Biochemist: A tyrosine sits on a helix of our target, in a region rich in arginines. The target is an excisionase family DNA-binding protein from Acidicapsa acidisoli, and the binder is a nanobody, numbered sequentially rather than by an antibody scheme.

The target sequence is: MDNSPILLSIPAAAHRLSISRSRLYELLAEGGIRSVKSGRRRLVDAASLNQWAANLPQQQLKQSTASKEQPCL

The starting nanobody is: QVQLVESGGGLVQAGGSLRLSCAASGFTDSDLIVHWYRQAPGKEREWVAAIDIDVDDTHYADSVKGRFTISRDNAKNTVYLQMNSLKPEDTAVYYCNVNDYSSLGGPVNYWGQGTQVTVSS

Predicted complex (target, then binder):
Amino acid sequence: MDNSPILLSIPAAAHRLSISRSRLYELLAEGGIRSVKSGRRRLVDAASLNQWAANLPQQQLKQSTASKEQPCL
Amino acid sequence: QVQLVESGGGLVQAGGSLRLSCAASGFTDSDLIVHWYRQAPGKEREWVAAIDIDVDDTHYADSVKGRFTISRDNAKNTVYLQMNSLKPEDTAVYYCNVNDYSSLGGPVNYWGQGTQVTVSS
């Protein structure tokens, strides 16, 4: 097992991506990164963060509907 | 289901202020982040601000930081956007957007109908 945290605080997640906290909330709005509320804190799913980062190259998705309203029925 | 209704838009002179409201219903004990977006004619939709409900953590796009304030009503599911020092470039339709993280399988996004803000010079 690696020693990587499973859940990251908002500041830690933003730091890991080298972006601002505000930019991280913008990314959360797009729906590609999962998070959970724990008490008074929001924690980011590290696996989803890593997956999002791994899919960054050729952000090709300019005309794709990046945010879908009903992901499942 | 979730319903989102924006209000408070209008015409205002540059330097003026408006307060937008997003009334949300159908949410109960949910894990929500509420965002404001805006879209000017011929432009892509632009993220403006977010509030992480119950955490009360707020975040802003650089273009509005220091001028706009997002907040909420503790008694009801209403989120506000106080817009001060308005500029003509703030002219847009403003949309309320809710990310509901309560469901398994990832967040579900809900959008309101939008409210027009027009800032005249």

Structural biologist: Every structure and binding effect here is a computational prediction, with no experimental measurement behind it. The starting nanobody, our first parent sequence, has no reliable placement on the target.

Biochemist: Would D52Y/H59V, in the nanobody's CDR2, be a gain or a loss for binding?

Structural biologist: A predicted loss, so the parent sequence stays. An acid becomes a bulky aromatic and a histidine becomes a small hydrophobe. Neither design settles convincingly on the target, so contacts cannot tell us which substitution is responsible.

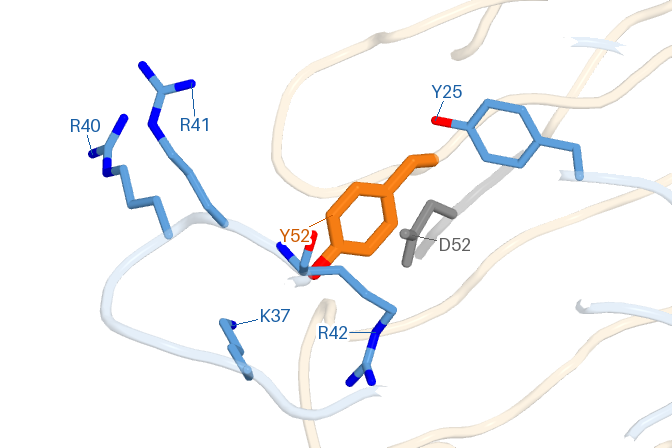
D52Y is shown with the old side chain gray, the new one orange, and target residues Y25, K37, R40, R41 and R42 blue. Throughout, dashed lines are the polar contacts of just the one model drawn; the description keeps to bonds found in a majority of the models.

Biochemist: For V108I in CDR3, which way does binding move?

Structural biologist: Neither way, in the prediction, and the substitution is dropped. Isoleucine adds a carbon to an already branched hydrophobic side chain, but finds no consistent partner on the target.

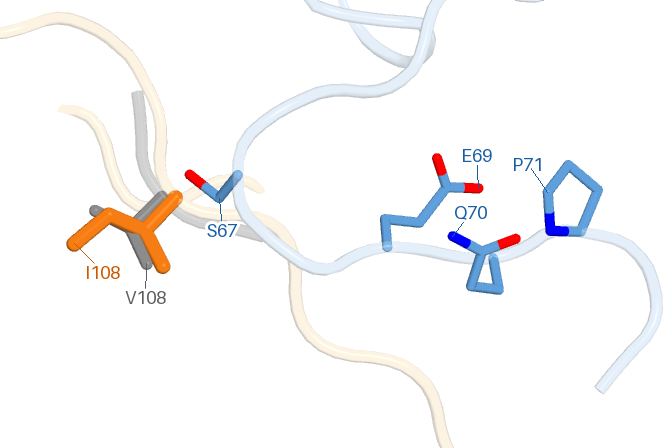
V108I is shown with target residues S67, E69, Q70 and P71.

Biochemist: Tell me plainly whether V55S in CDR2 helps or harms.

Structural biologist: Neither, really, as modelled. Exchanging a hydrophobic side chain for a small hydroxyl-bearing one leaves the nanobody's placement uncertain, and valine stays.

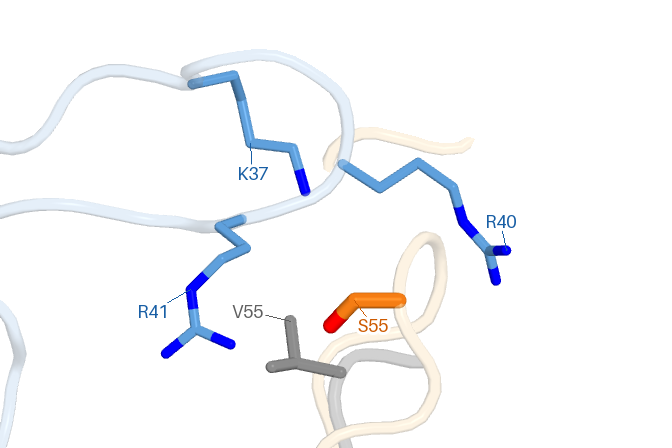
V55S appears with the target's K37, R40 and R41.

Biochemist: Is Y110S, at the end of CDR3, a gain or a loss?

Structural biologist: Neither one is predicted. The aromatic ring goes, and the serine makes no lasting contact with the target. The parent sequence is still the starting one.

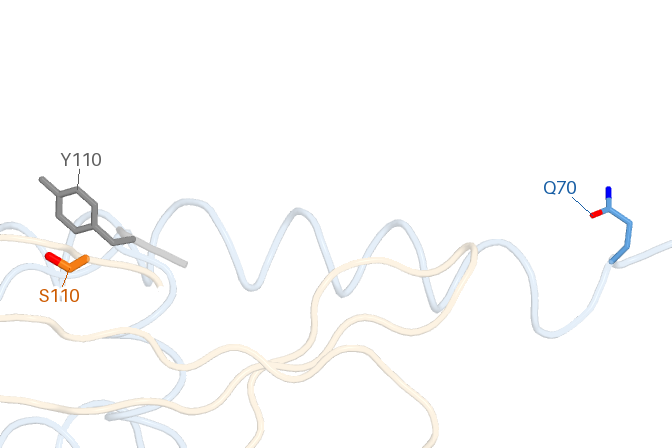
Y110S is drawn with the target's Q70.

Biochemist: In which direction does Y101N, also in CDR3, take binding?

Structural biologist: Upward: predicted binding improves, and this becomes the parent sequence. The nanobody now has a credible placement, in which N101 only grazes the target's S35 and R42. Since asparagine contributes so little contact, the benefit may come from removing a ring that is hard to accommodate there.

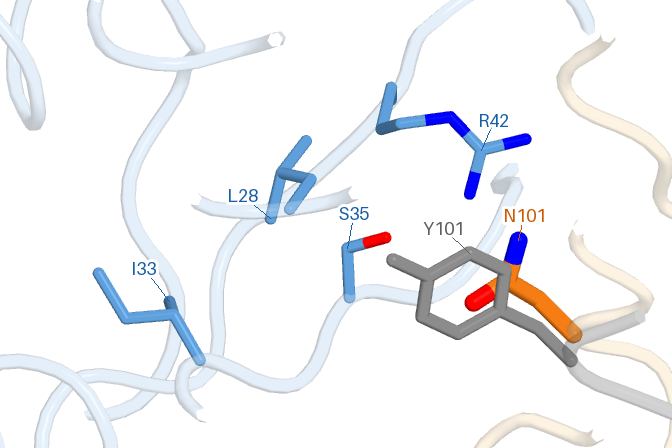
Y101N is shown with target residues L28, I33, S35 and R42.

Biochemist: Does H35V in CDR1 help or harm?

Structural biologist: It harms predicted binding, so histidine stays. The nanobody's H35 rests against A29 on the target helix, and with valine the placement becomes uncertain. Alanine offers only a methyl group, which the shorter valine may be unable to reach.

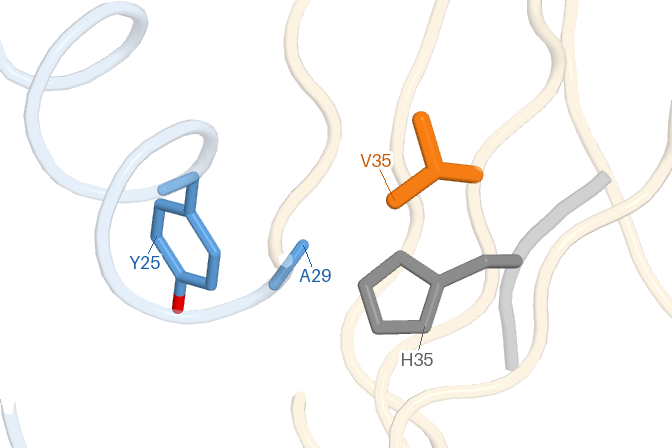
H35V appears with the target's Y25 and A29.

Biochemist: Would I33V, nearby in the nanobody's CDR1, be a gain or a loss?

Structural biologist: A large predicted loss, and it is not kept. The isoleucine lies against the target's Y25, that helical tyrosine, and R42. Valine is just one carbon smaller, yet the complex is no longer well defined. I infer that the extra carbon completes a close fit between the ring and the arginine.

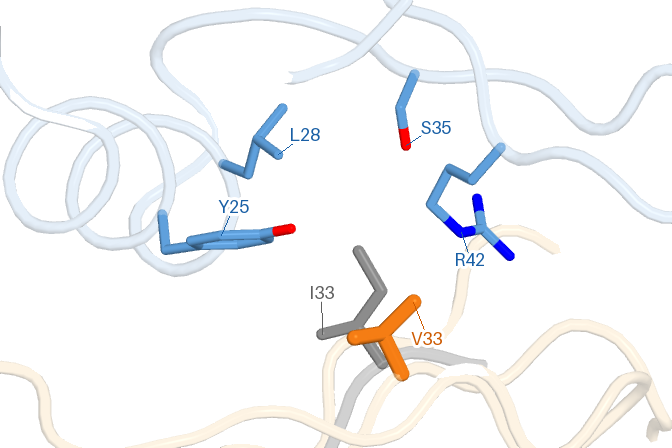
The nanobody's I33V is drawn with target residues Y25, L28, S35 and R42.

Biochemist: For D54G in CDR2, what is the direction of any change?

Structural biologist: Upward, by the computation, and G54 joins the parent sequence. The aspartate presses against the target's K37 and forms a salt bridge with it, whereas glycine only brushes that lysine. Meanwhile, the nanobody's P107 gains packing against the target's G31. Glycine permits backbone shapes that other residues disfavor, so a better overall seating may outweigh the lost charge pair.

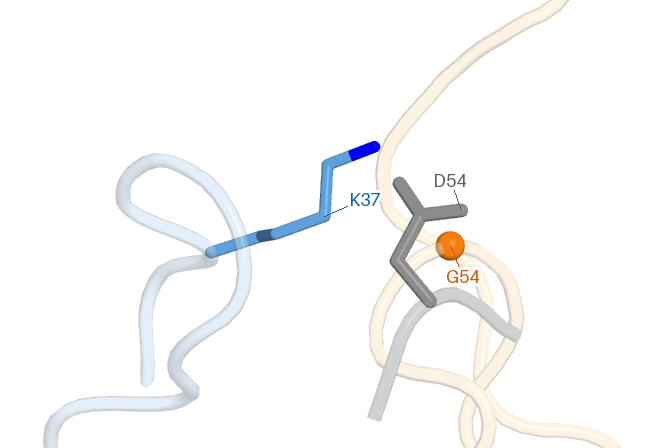
D54G is shown with the target's K37.

Biochemist: Does V55D/L104G, spanning CDR2 and CDR3, help or harm?

Structural biologist: It harms modelled binding, and the pair is set aside. V55 nestles against the target's K37, R40 and R41. Aspartate trades that packing for a salt bridge to K37, and the nanobody's D52 gains one to the same lysine. Where L104 skims the target's R34, glycine makes a backbone hydrogen bond to it. These polar gains may not repay the lost packing and the cost of shedding water, though the trial cannot separate the substitutions.

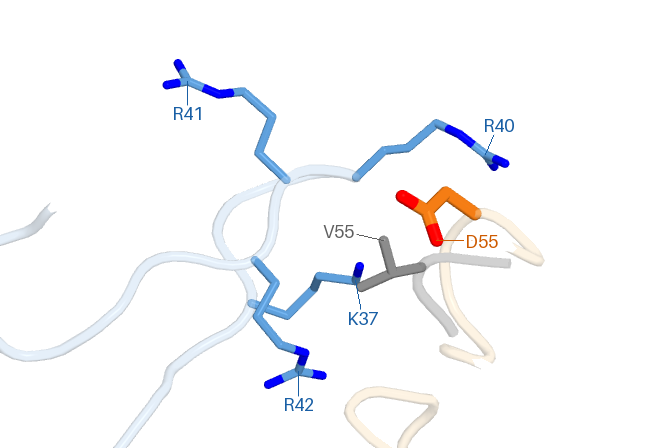
V55D appears with target residues K37, R40, R41 and R42.

Biochemist: And V55N/N99S, in the same loops: gain or loss?

Structural biologist: Neither one, as predicted, so the parent sequence stands. N55 replaces valine's packing with a hydrogen bond to the backbone of the target's R40. S99 gives up asparagine's hydrogen bond to the backbone of the target's L28. The effects may cancel, or both may be small.

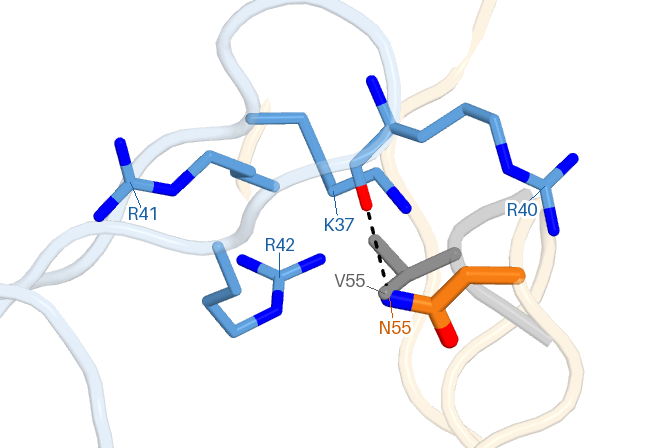
V55N is drawn with the target's K37, R40, R41 and R42.

Biochemist: Which way does binding go with D31E/N99Y, in CDR1 and CDR3?

Structural biologist: Downward in the prediction, so neither is carried forward. The nanobody's D31 lies against the target's K37, hydrogen bonds to its backbone and forms a salt bridge with the target's R42, while N99 bonds to the target's L28 backbone. The variant has no dependable placement. Glutamate keeps the charge but may overreach, and tyrosine may be too bulky; either could be responsible.

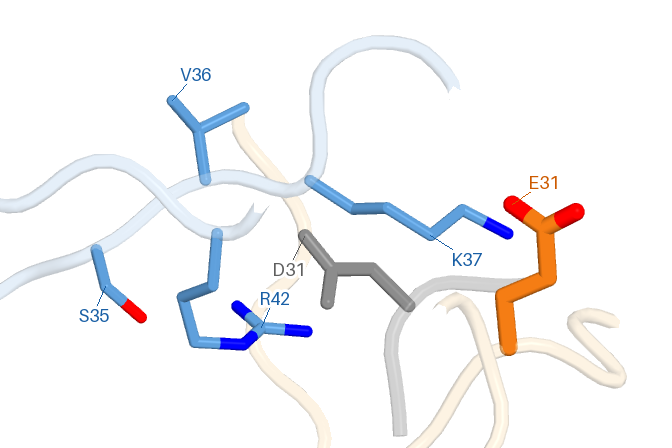
D31E, with the variant laid onto the earlier design's pose, is shown with target residues S35, V36, K37 and R42.

Biochemist: Tell me whether S102K/G106L, both in CDR3, helps or harms.

Structural biologist: It helps predicted binding, and both enter the parent sequence. G106 only grazes the target's R34, but leucine settles against the target's loop residues G32 and I33. Position 102 has no regular target partner as serine or lysine. The added hydrophobic packing is a plausible explanation, but neither substitution is tested alone.

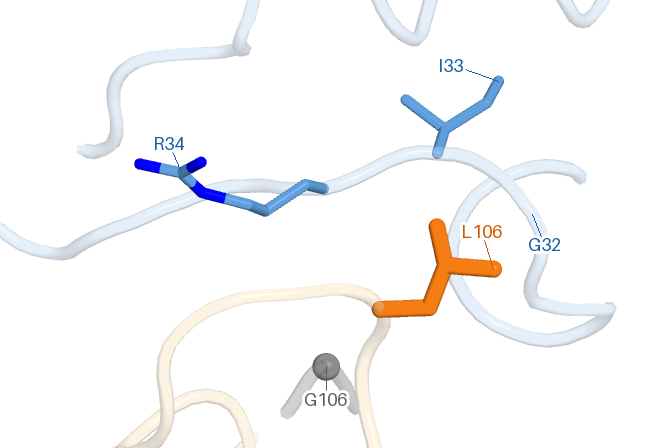
G106L appears with the target's G32, I33 and R34.

Biochemist: Would G54R in CDR2 be a gain or a loss?

Structural biologist: A large computed loss, so glycine stays. It lightly touches the target's K37 and G39, and with arginine the nanobody loses its defined placement. A long, positive side chain probably brings both crowding and repulsion to this basic stretch. Of the three residues seen here, the smallest fares best.

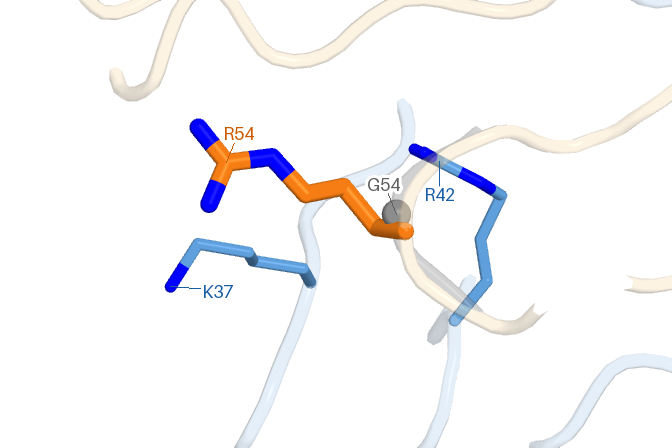
G54R is drawn with target residues K37 and R42.

Biochemist: For V55Q/L106V, in CDR2 and CDR3, what is the direction?

Structural biologist: Steeply downward for predicted binding, and the parent sequence is unchanged. The nanobody shifts on the target. V55's packing against the target's R40 and R41 gives way to glancing glutamine contacts with R21, Y25, R40, R41 and R42. The shorter V106 loses leucine's hold on the target's G32 and I33. Both loops lose packing, so I cannot blame just one.

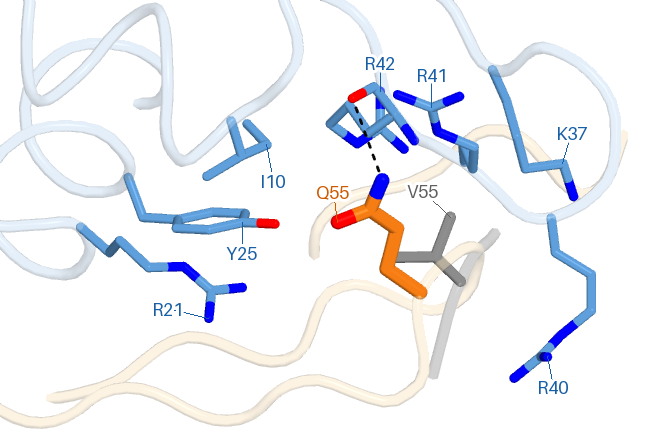
V55Q is shown with target residues I10, R21, Y25, K37, R40, R41 and R42.

Biochemist: Does N99Q/L104G, within CDR3, help or harm?

Structural biologist: It helps greatly, in the prediction, and becomes the parent sequence. Glutamine keeps asparagine's hydrogen bond to the target's L28 backbone, and position 104 has no persistent target contact before or after. The nanobody's framework W47 exchanges packing on the target's S22 for packing on Y25. A longer amide or a more flexible loop might let the nanobody sit better, but these modest contact changes do not fully explain so large an effect. L104G also appears in the unfavorable pairing with V55D, so it is no guarantee of improvement.

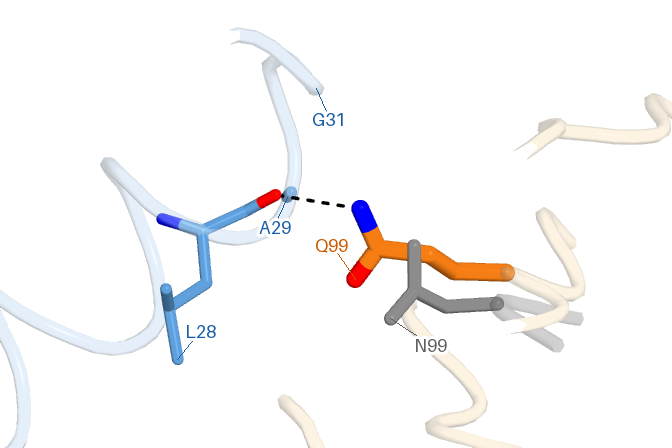
N99Q appears with the target's L28, A29 and G31.

Biochemist: Is Q99W, at that same CDR3 position, a gain or a loss?

Structural biologist: A large predicted loss, so glutamine stays. Tryptophan gives up the bond to the target's L28, bonds to the A29 backbone instead, and lies against A29 and G31. The nanobody's W47 regains the target's S22, but CDR3 pays: L106 loses its packing on the target's G32, P107 its packing on G31, and N109 its hydrogen bond to the A29 backbone. The large ring seems to win its own contacts by displacing its neighbors.

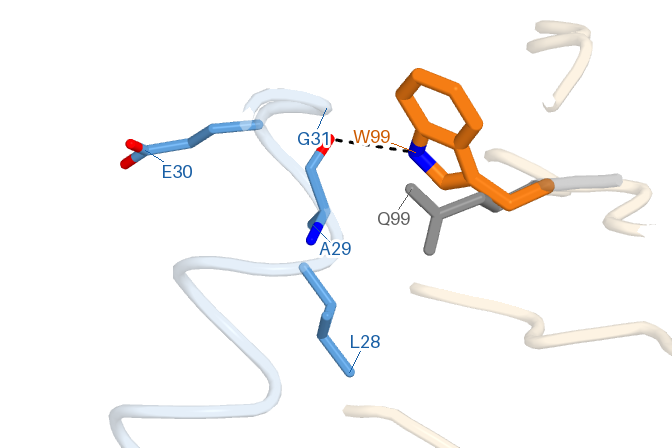
Q99W is drawn with target residues L28, A29, E30 and G31.

Biochemist: Which design comes out best overall?

Structural biologist: The one carrying D54G/N99Q/Y101N/S102K/L104G/G106L. It is predicted to bind far better than the starting nanobody, and its interface is modelled with confidence.

Its sequence is: QVQLVESGGGLVQAGGSLRLSCAASGFTDSDLIVHWYRQAPGKEREWVAAIDIGVDDTHYADSVKGRFTISRDNAKNTVYLQMNSLKPEDTAVYYCNVQDNKSGGLPVNYWGQGTQVTVSS

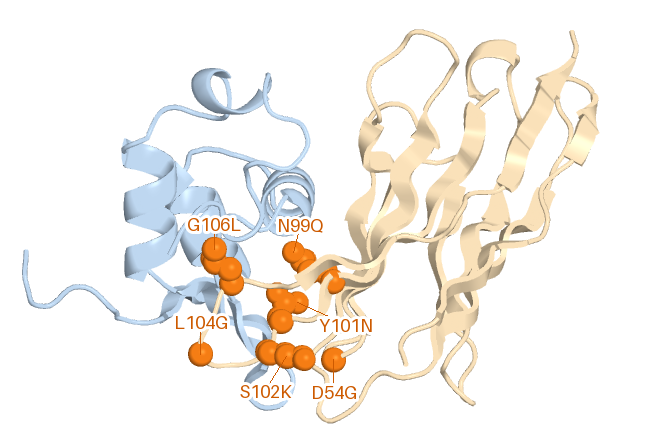
The whole final complex is shown with the target pale blue, the nanobody pale orange, and side chains that differ from the start as orange spheres.

Biochemist: So what does this target want from a binder?

Structural biologist: The predictions favor close packing around the target's Y25, supplied by the nanobody's I33, W47, A50, D52 and H59, with D52 also hydrogen bonding to it. Along the same helix, the target's S22 takes a hydrogen bond from H59, and its A29 is covered by the rings of the nanobody's H35 and Y37.

At the target's basic stretch, the favored design pairs R42 with aspartates at binder positions 31 and 52, lays a compact valine at 55 against K37, R40 and R41, and has glycine at 54. In CDR3, it offers the amides Q99 and N109 to the target's backbone at L28 and A29, and the nonpolar L106 and P107 to the target loop from G31 to I33. Several of these preferences rest only on modelled contacts or paired substitutions.

The predictions argue against shortening the nanobody's I33 or H35 to valine, placing arginine at 54, or putting a bulky aromatic at 99. They also caution against judging a design by its salt bridges: even on this basic surface, a snug fit appears to matter more than an added charge pair.